# Recognizing a loop-rich surface on a phage tail protein

A surface built largely from loops poses a mixed chemical problem: its nonpolar side chains lie among charges and exposed backbone groups, and a partner must cover the former without stranding the latter away from water. Here a 64-residue minibinder faces such a site on a putative tail protein of Staphylococcus phage phiMR25. All structures and binding outcomes below come from computation, not experiment.

Target sequence: ANMKNSNDRIILFRKAGEKVDATKMLFLTEYGLSHEADTDTEDTMDGSYNTGGSVESTMSGTAKMFYGDDFADEIEDAVVDRVLYEAWEVESRIPGKNGDATKFKAKYFQGFHNKFELKAEANGIDEYEYEYGVNGRFQRGFATLPEAVTKKLKATGYRFHDTTKADALTGEDLTAIPQPKVDSSTVTPGEV

Starting binder: SELFDFLKNNSDKLSLEELKDYMQEMMFYAFYKGFDKLTEEEKKIIKKVSERIVKLKKEARENQ

Here is the predicted structure of the unmutated complex.
């Protein structure tokens, strides 16, 4: 099985109207953002051209939850009760510049949770799928990561490593990562 | 692990808020290790704590 690595993007939600820090969606195993334009084509004597249309944007994903997980319950309730939510996609590796140097590149959305689909498992760790429908046009900006999010990243995570050989994952950092307990003679590279 | 052993032996003595905090720690451990790599004992402990959390939430609602 594959260890989920979503260090590049952090997803946060906040119920509209509440004066609280946004909450990071934890244990996300899949994430997607889709923008799809619905275009009409007009035929003319000189050819066809697009006449424009509306854009539908959807954020979706899959996450793990435990039985009795309050965050998952809130998302389920949000779907059923049609609650407006703010959302952020934060690229935690891309800091801002100048006045935004302590912030990170982000997208901001307003919209509704439209799907919560539970896959219950016997071991007390369930999986759910979600879809979040974006109202209108998302906004680009820079977001501050809440202290709770920053504290957990320091406590549980590994640091960002750049693509260059000088910043390769080696030494103590490598040996601390759990390794598959399989016969190496039967493991095919790339099957992660 | 010490976290799982502690919870195996003490989960019925912990408050709802303590159980939620420890559950999150177990979930981070599971996420880092790989959920499919949890031992059967680890899975049992997670399930036990989850069921305790749900029971305590139910009791809190009934006492209001």
């Amino acid at each position: 099985a594959n260890m989920k690595n979503s260090n590049d993007r952090i997803i946060l939600f906040r119920k509209a109207g509440e004066k609280v820090d946004a909450t990071k969606m934890l244990f996300l195993t899949e994430y997607g953002l889709s923008h799809e334009a619905d275009t009409d084509t007009e035929d003319t004597m000189d050819g066809s051209y697009n006449t424009g249309g509306s854009v539908e944007s959807t954020m979706s994903g899959t996450a793990k939850m435990f039985y009795g997980d309050d965050f998952a319950d809130e998302i389920e309730d949000a779907v059923v009760d049609r609650v407006l939510y703010e959302a952020w996609e934060v690229e935690s590796r891309i800091p801002g510049k100048n006045g935004d140097a302590t912030k990170f590149k982000a997208k901001y959305f307003q919209g509704f949770h439209n799907k919560f689909e539970l896959k219950a498992e016997a071991n007390g760790i369930d999986e759910y799928e979600y879809e979040y429908g974006v109202n209108g046009r998302f906004q680009r900006g820079f977001a501050t990561l809440p202290e709770a999010v920053t504290k957990k990243l320091k406590a549980t995570g590994y640091r960002f490593h750049d693509t260059t050989k000088a910043d390769a994952l080696t030494g103590e950092d490598l040996t601390a990562i759990p390794q598959p307990k399989v016969d190496s003679s039967t493991v095919t590279p790339g099957e992660v | 692990s010490e976290l799982f052993d502690f919870l195996k032996n003490n989960s019925d003595k912990l408050s709802l808020e303590e159980l939620k905090d420890y559950m999150q720690e177990m979930m981070f451990y599971a996420f880092y290790k790989g959920f499919d790599k949890l031992t059967e004992e680890e899975k049992k402990i997670i399930k036990k704590v989850s069921e305790r959390i749900v029971k305590l939430k139910k009791e809190a609602r009934e006492n209001q």

Each mutant is made from, and compared with, the incumbent, the best design so far.

## The helices facing target Phe66 and Tyr67

For Lys43Glu with Ser50Ala, the bottom line is slightly poorer predicted binding. In the starting binder's third helix, Lys43 rests against target Asn123 and Ser50 against target Tyr67. The mutant has no reliable placement, so the charge reversal cannot be separated from the loss of the hydroxyl. Neither replacement is kept.

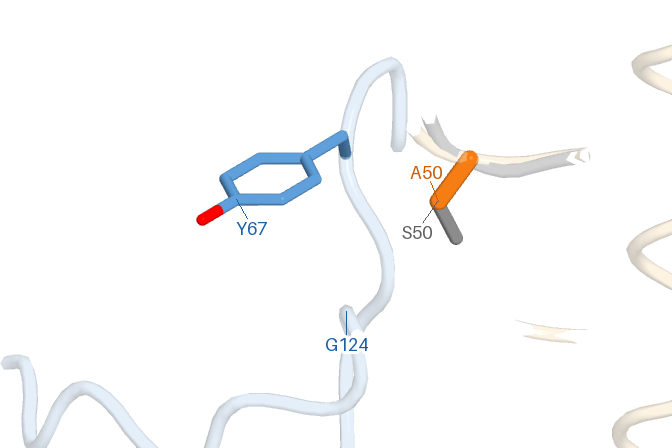
Ser50Ala near target Tyr67 and Gly124, with the old binder overlaid on the new pose, the old side chain gray, the new orange and target residues blue. Here and below, any dashes link polar atoms that lie close in one sampled model; a bond that most other predictions lack is treated as absent in the text.

The Met23Tyr and Gln24Leu mutant is judged detrimental to modelled binding and is dropped. In the incumbent's second helix, Met23 touches target Phe66, while Gln24 meets target Leu26 and hydrogen-bonds to target Lys152. Leucine cannot make that bond, a possible cost, although the new geometry is uncertain.

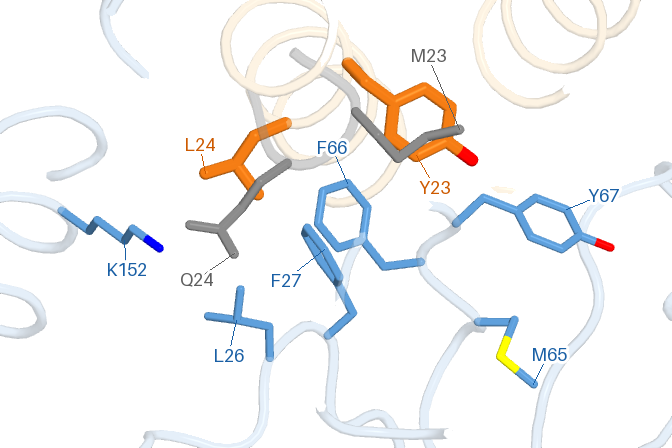
Met23Tyr and Gln24Leu beside target Leu26, Phe66, Tyr67 and Lys152.

The sequence containing Met27Phe is predicted to bind about as tightly as the incumbent. This second-helix methionine lies among target Phe27, Lys64, Met65, Phe66 and Ile125, and phenylalanine keeps the same neighbours, suggesting that either nonpolar shape fits. The pose shifts, and new contacts near the target's C-terminus bring no net benefit. Methionine stays.

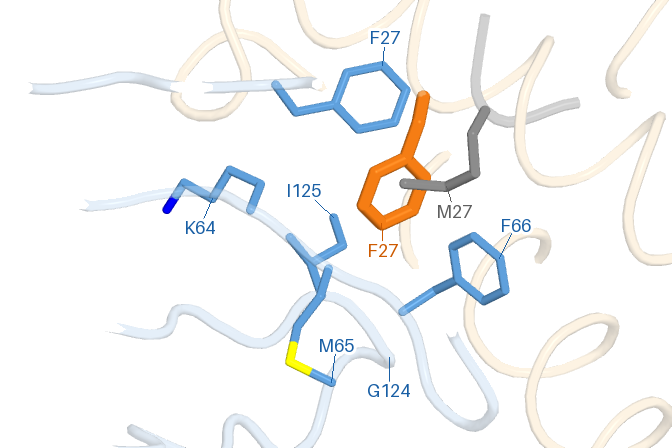
Met27Phe among target Phe27, Lys64, Met65, Phe66 and Ile125.

If the binder takes on Met27Trp and Ile53Trp, its engagement is expected to be impaired. Binder Ile53, in the third helix, only grazes target Phe66 and Gly68, whereas Met27 is well surrounded. An indole may be too bulky at either position, but no dependable pose shows this. Both replacements are discarded.

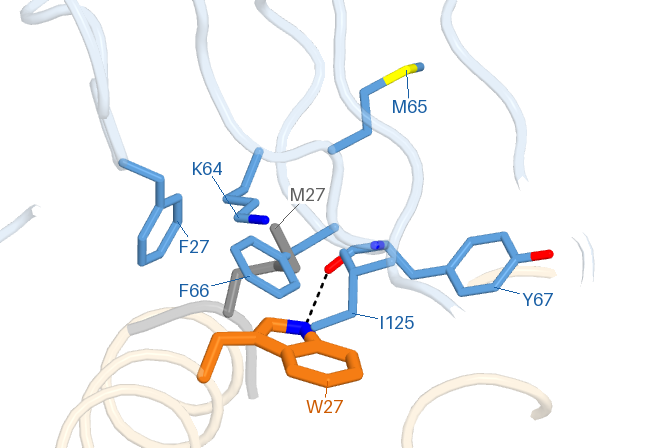
Met27Trp with target Phe27, Lys64, Phe66, Tyr67 and Ile125.

## The end of the second helix and its loop

On balance, Tyr32Gln with Lys43Ala probably gives poorer predicted binding, and the incumbent stands. Binder Tyr32 lies against target Pro178, and Lys43 against target Asn123. Smaller side chains may give up this packing, though the mutant's contacts remain unresolved.

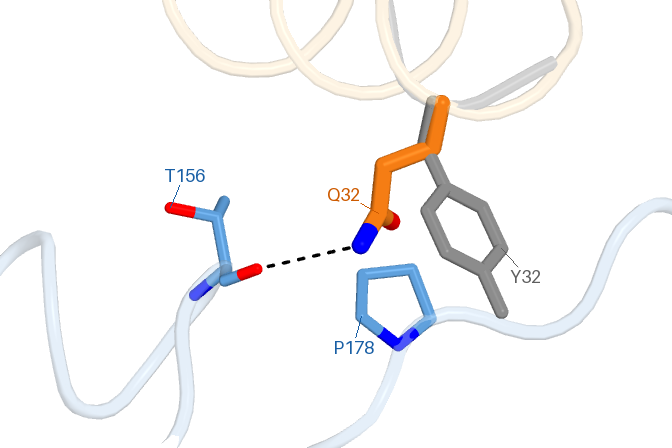
Tyr32Gln near target Thr156 and Pro178, with the old binder overlaid on the new pose.

For Tyr32Ala, Lys33Glu and Lys37Asp together, the computed verdict is unfavorable. Alanine removes the ring that meets target Pro178, while neither binder lysine has a steady partner. Making both acidic might disfavor approach to a site bearing several carboxylates, but the mutant cannot be placed with confidence and is set aside.

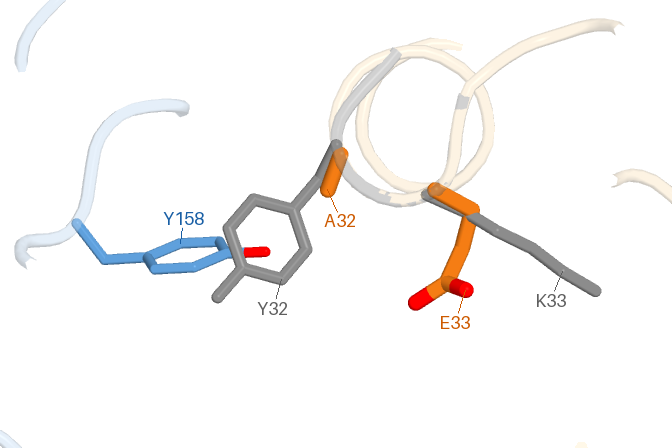
Tyr32Ala and Lys33Glu with target Tyr158, the old binder superimposed on the new pose.

The sequence carrying Phe31Ile and Phe35Arg is predicted to bind more loosely. Binder Phe31 contacts target Phe27, and Phe35, in the following loop, covers target Lys64 and Ile125. Arginine would bring positive charge toward that lysine, a plausible penalty that the uncertain pose cannot confirm. The starting design remains the incumbent.

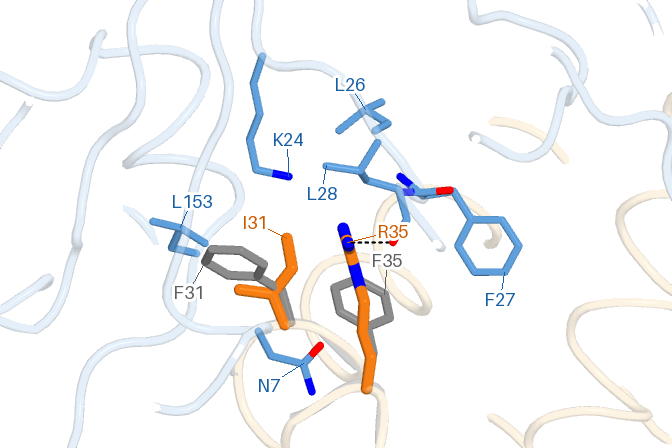
Phe31Ile and Phe35Arg near target Leu26, Phe27 and Leu28, with the old binder overlaid on the new pose.

## Around the backbone of target Tyr67

With Met23Tyr, Phe31Gln and Ser50Ala, the binder's engagement is expected to be greatly enhanced, and this mutant becomes the incumbent. Where methionine meets only target Phe66, Tyr23 also reaches target Tyr67 and Gly68 and hydrogen-bonds to the Tyr67 backbone. A ring tipped with a hydroxyl seems well suited to a loop offering both aromatic surface and peptide groups. Binder Gln31 still touches target Phe27, and Ala50 target Tyr67.

The pose shifts: binder Lys47 gains a hydrogen bond to the backbone of target Glu121, while binder Lys20 loses its salt bridge to target Asp70. No single replacement earns the credit. Tyr23 and Ala50 each appear in an earlier, less favorable mutant, so their companions evidently matter.

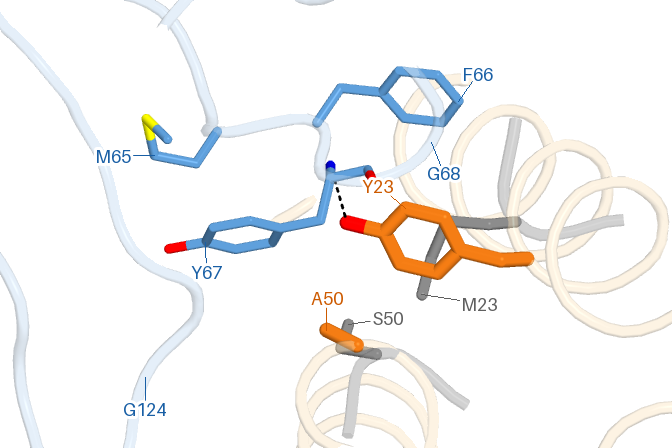
Met23Tyr and Ser50Ala beside target Phe66, Tyr67, Gly68 and Gly124.

## The rim near the target's C-terminus

The upshot of Tyr29Leu is essentially unchanged predicted binding. This second-helix tyrosine has no persistent partner, whereas leucine reaches target Val192 in a shifted pose. Binder Glu2 gains a backbone hydrogen bond with target Glu191, but their like charges may offset it. Tyr29 is retained.

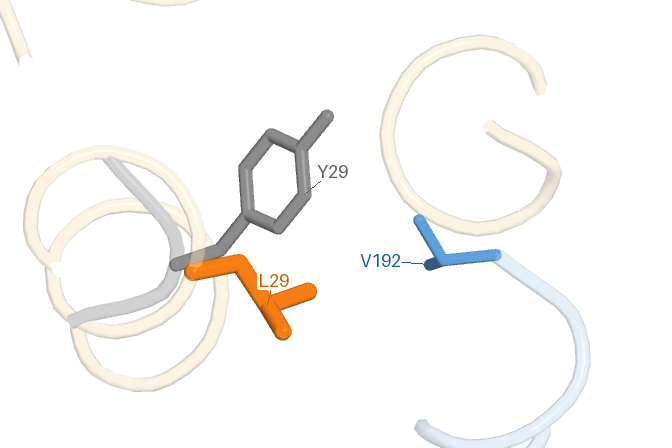
Tyr29Leu and target Val192, with the old binder laid onto the new pose.

The Tyr32Asn mutant is judged beneficial to modelled binding and becomes the incumbent. By this stage binder Tyr32 no longer holds a steady contact, and asparagine makes none either. The pose moves, but the contacts do not explain the gain.

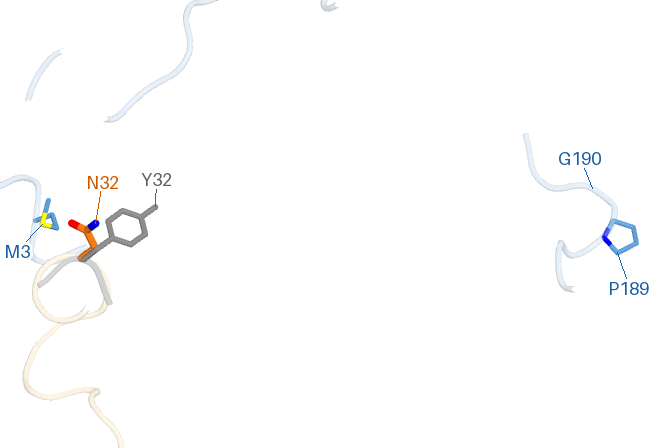
Tyr32Asn with target Met3, Pro189 and Gly190.

## The surface around target Phe27 and Ile125

The sequence containing Phe28Asn, Asn32Leu and Ile46Phe is predicted to bind far more loosely and is rejected. Binder Phe28 lies against target Phe27 and Lys152, whereas asparagine only brushes target Phe27 and Thr156. Binder Leu32 finds target Pro178, and Phe46, like the isoleucine before it, meets target Ile125. Meanwhile binder Tyr23 loses its backbone hydrogen bond. That loss and the reduced aromatic packing may outweigh the added contacts.

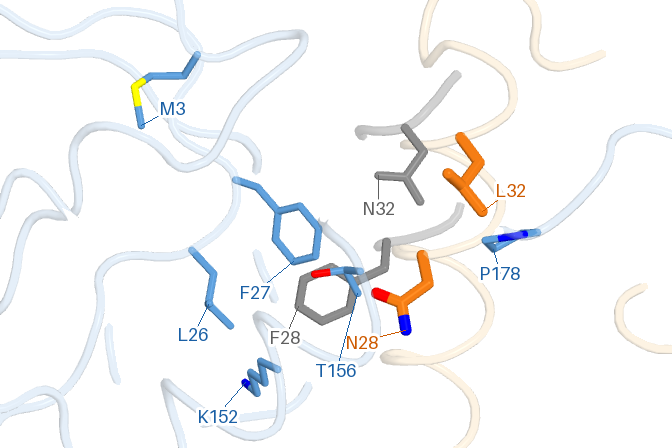
Phe28Asn and Asn32Leu near target Phe27, Lys152, Thr156 and Pro178.

Should the binder adopt Gln24Met, Gln31Phe and Lys47Tyr, its engagement is expected to be severely impaired. The incumbent's Gln24 and Gln31 touch target Phe66 and Phe27, respectively. Its Lys47 bonds to the backbone of target Glu121, rests on target Ala122 and forms a salt bridge with target Asp126. Tyrosine cannot supply that charge, though without a trustworthy pose the cause stays open. None is carried forward.

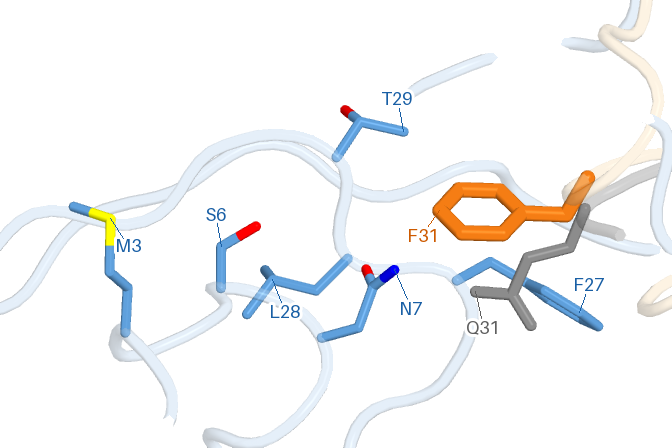
Gln31Phe beside target Phe27, Leu28 and Thr29.

For Phe35Trp with Leu38Ile, the net result is slightly improved predicted binding, and both loop replacements are kept. Tryptophan preserves phenylalanine's contacts with target Phe27, Lys64 and Ile125, while isoleucine settles against target Ile125, which leucine scarcely reaches. Together they may cover this patch a little more fully.

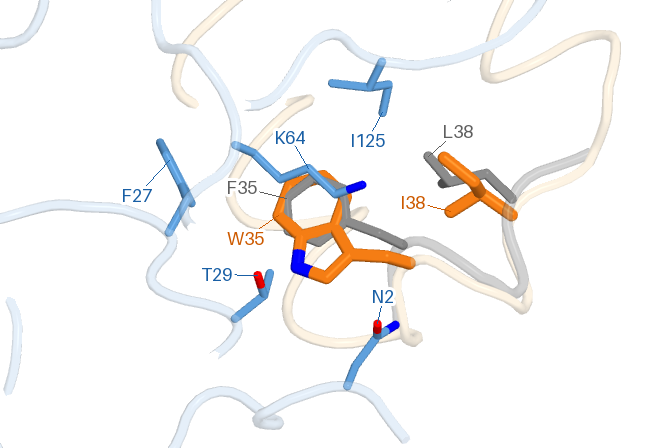
Phe35Trp and Leu38Ile with target Phe27, Lys64 and Ile125.

The computed verdict on Lys20Ser with Met27Tyr is strongly detrimental, so the incumbent holds. Binder Lys20 touches target Gly68, and Met27 lies against target Phe27 and Phe66. Serine may be too short, or tyrosine may bury an unpaired hydroxyl where phenylalanine is tolerated in the starting design. No reliable pose distinguishes these possibilities.

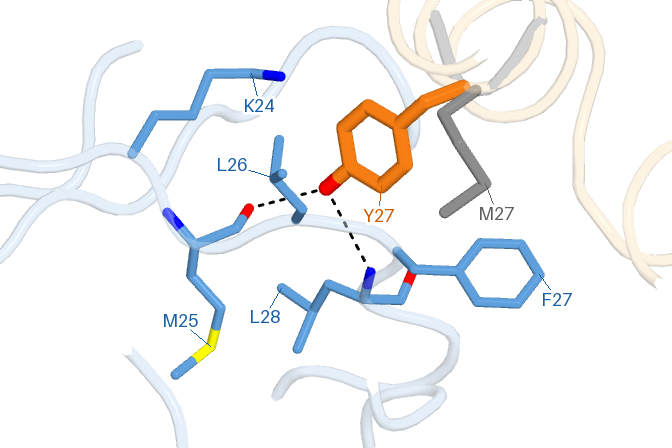
Met27Tyr near target Met25, Leu26 and Phe27, with the old binder overlaid on the new pose.

## The interface as a whole

The best design carries Met23Tyr, Phe31Gln, Tyr32Asn, Phe35Trp, Leu38Ile and Ser50Ala. Its interface is confidently modelled, and its predicted binding is far better than that of the start.

Final binder: SELFDFLKNNSDKLSLEELKDYYQEMMFYAQNKGWDKITEEEKKIIKKVAERIVKLKKEARENQ

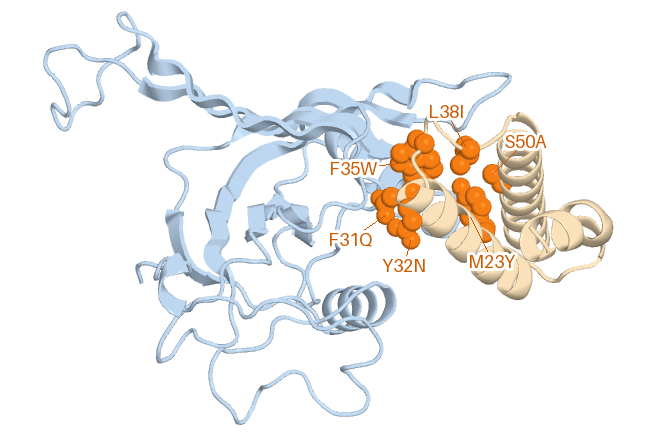
The final complex, with the target pale blue, the binder pale orange and side chains that differ from the start as orange spheres.

The predictions favor nonpolar cover over target Phe27, Phe66 and Ile125, supplied by binder Met27, aromatics at 28 and 35, and isoleucines at 38 and 46. Binder Tyr23, in company with Gln31 and Ala50, combines packing with a hydrogen bond to the backbone of target Tyr67. Binder Lys47 and Lys57 pair with target Asp126 and Asp70 while also bonding to loop backbone.

The predictions disfavor combinations that put tryptophan or tyrosine at binder position 27, strip the ring from 28 or 35, or remove the charge at 47, although none of these changes is tested alone.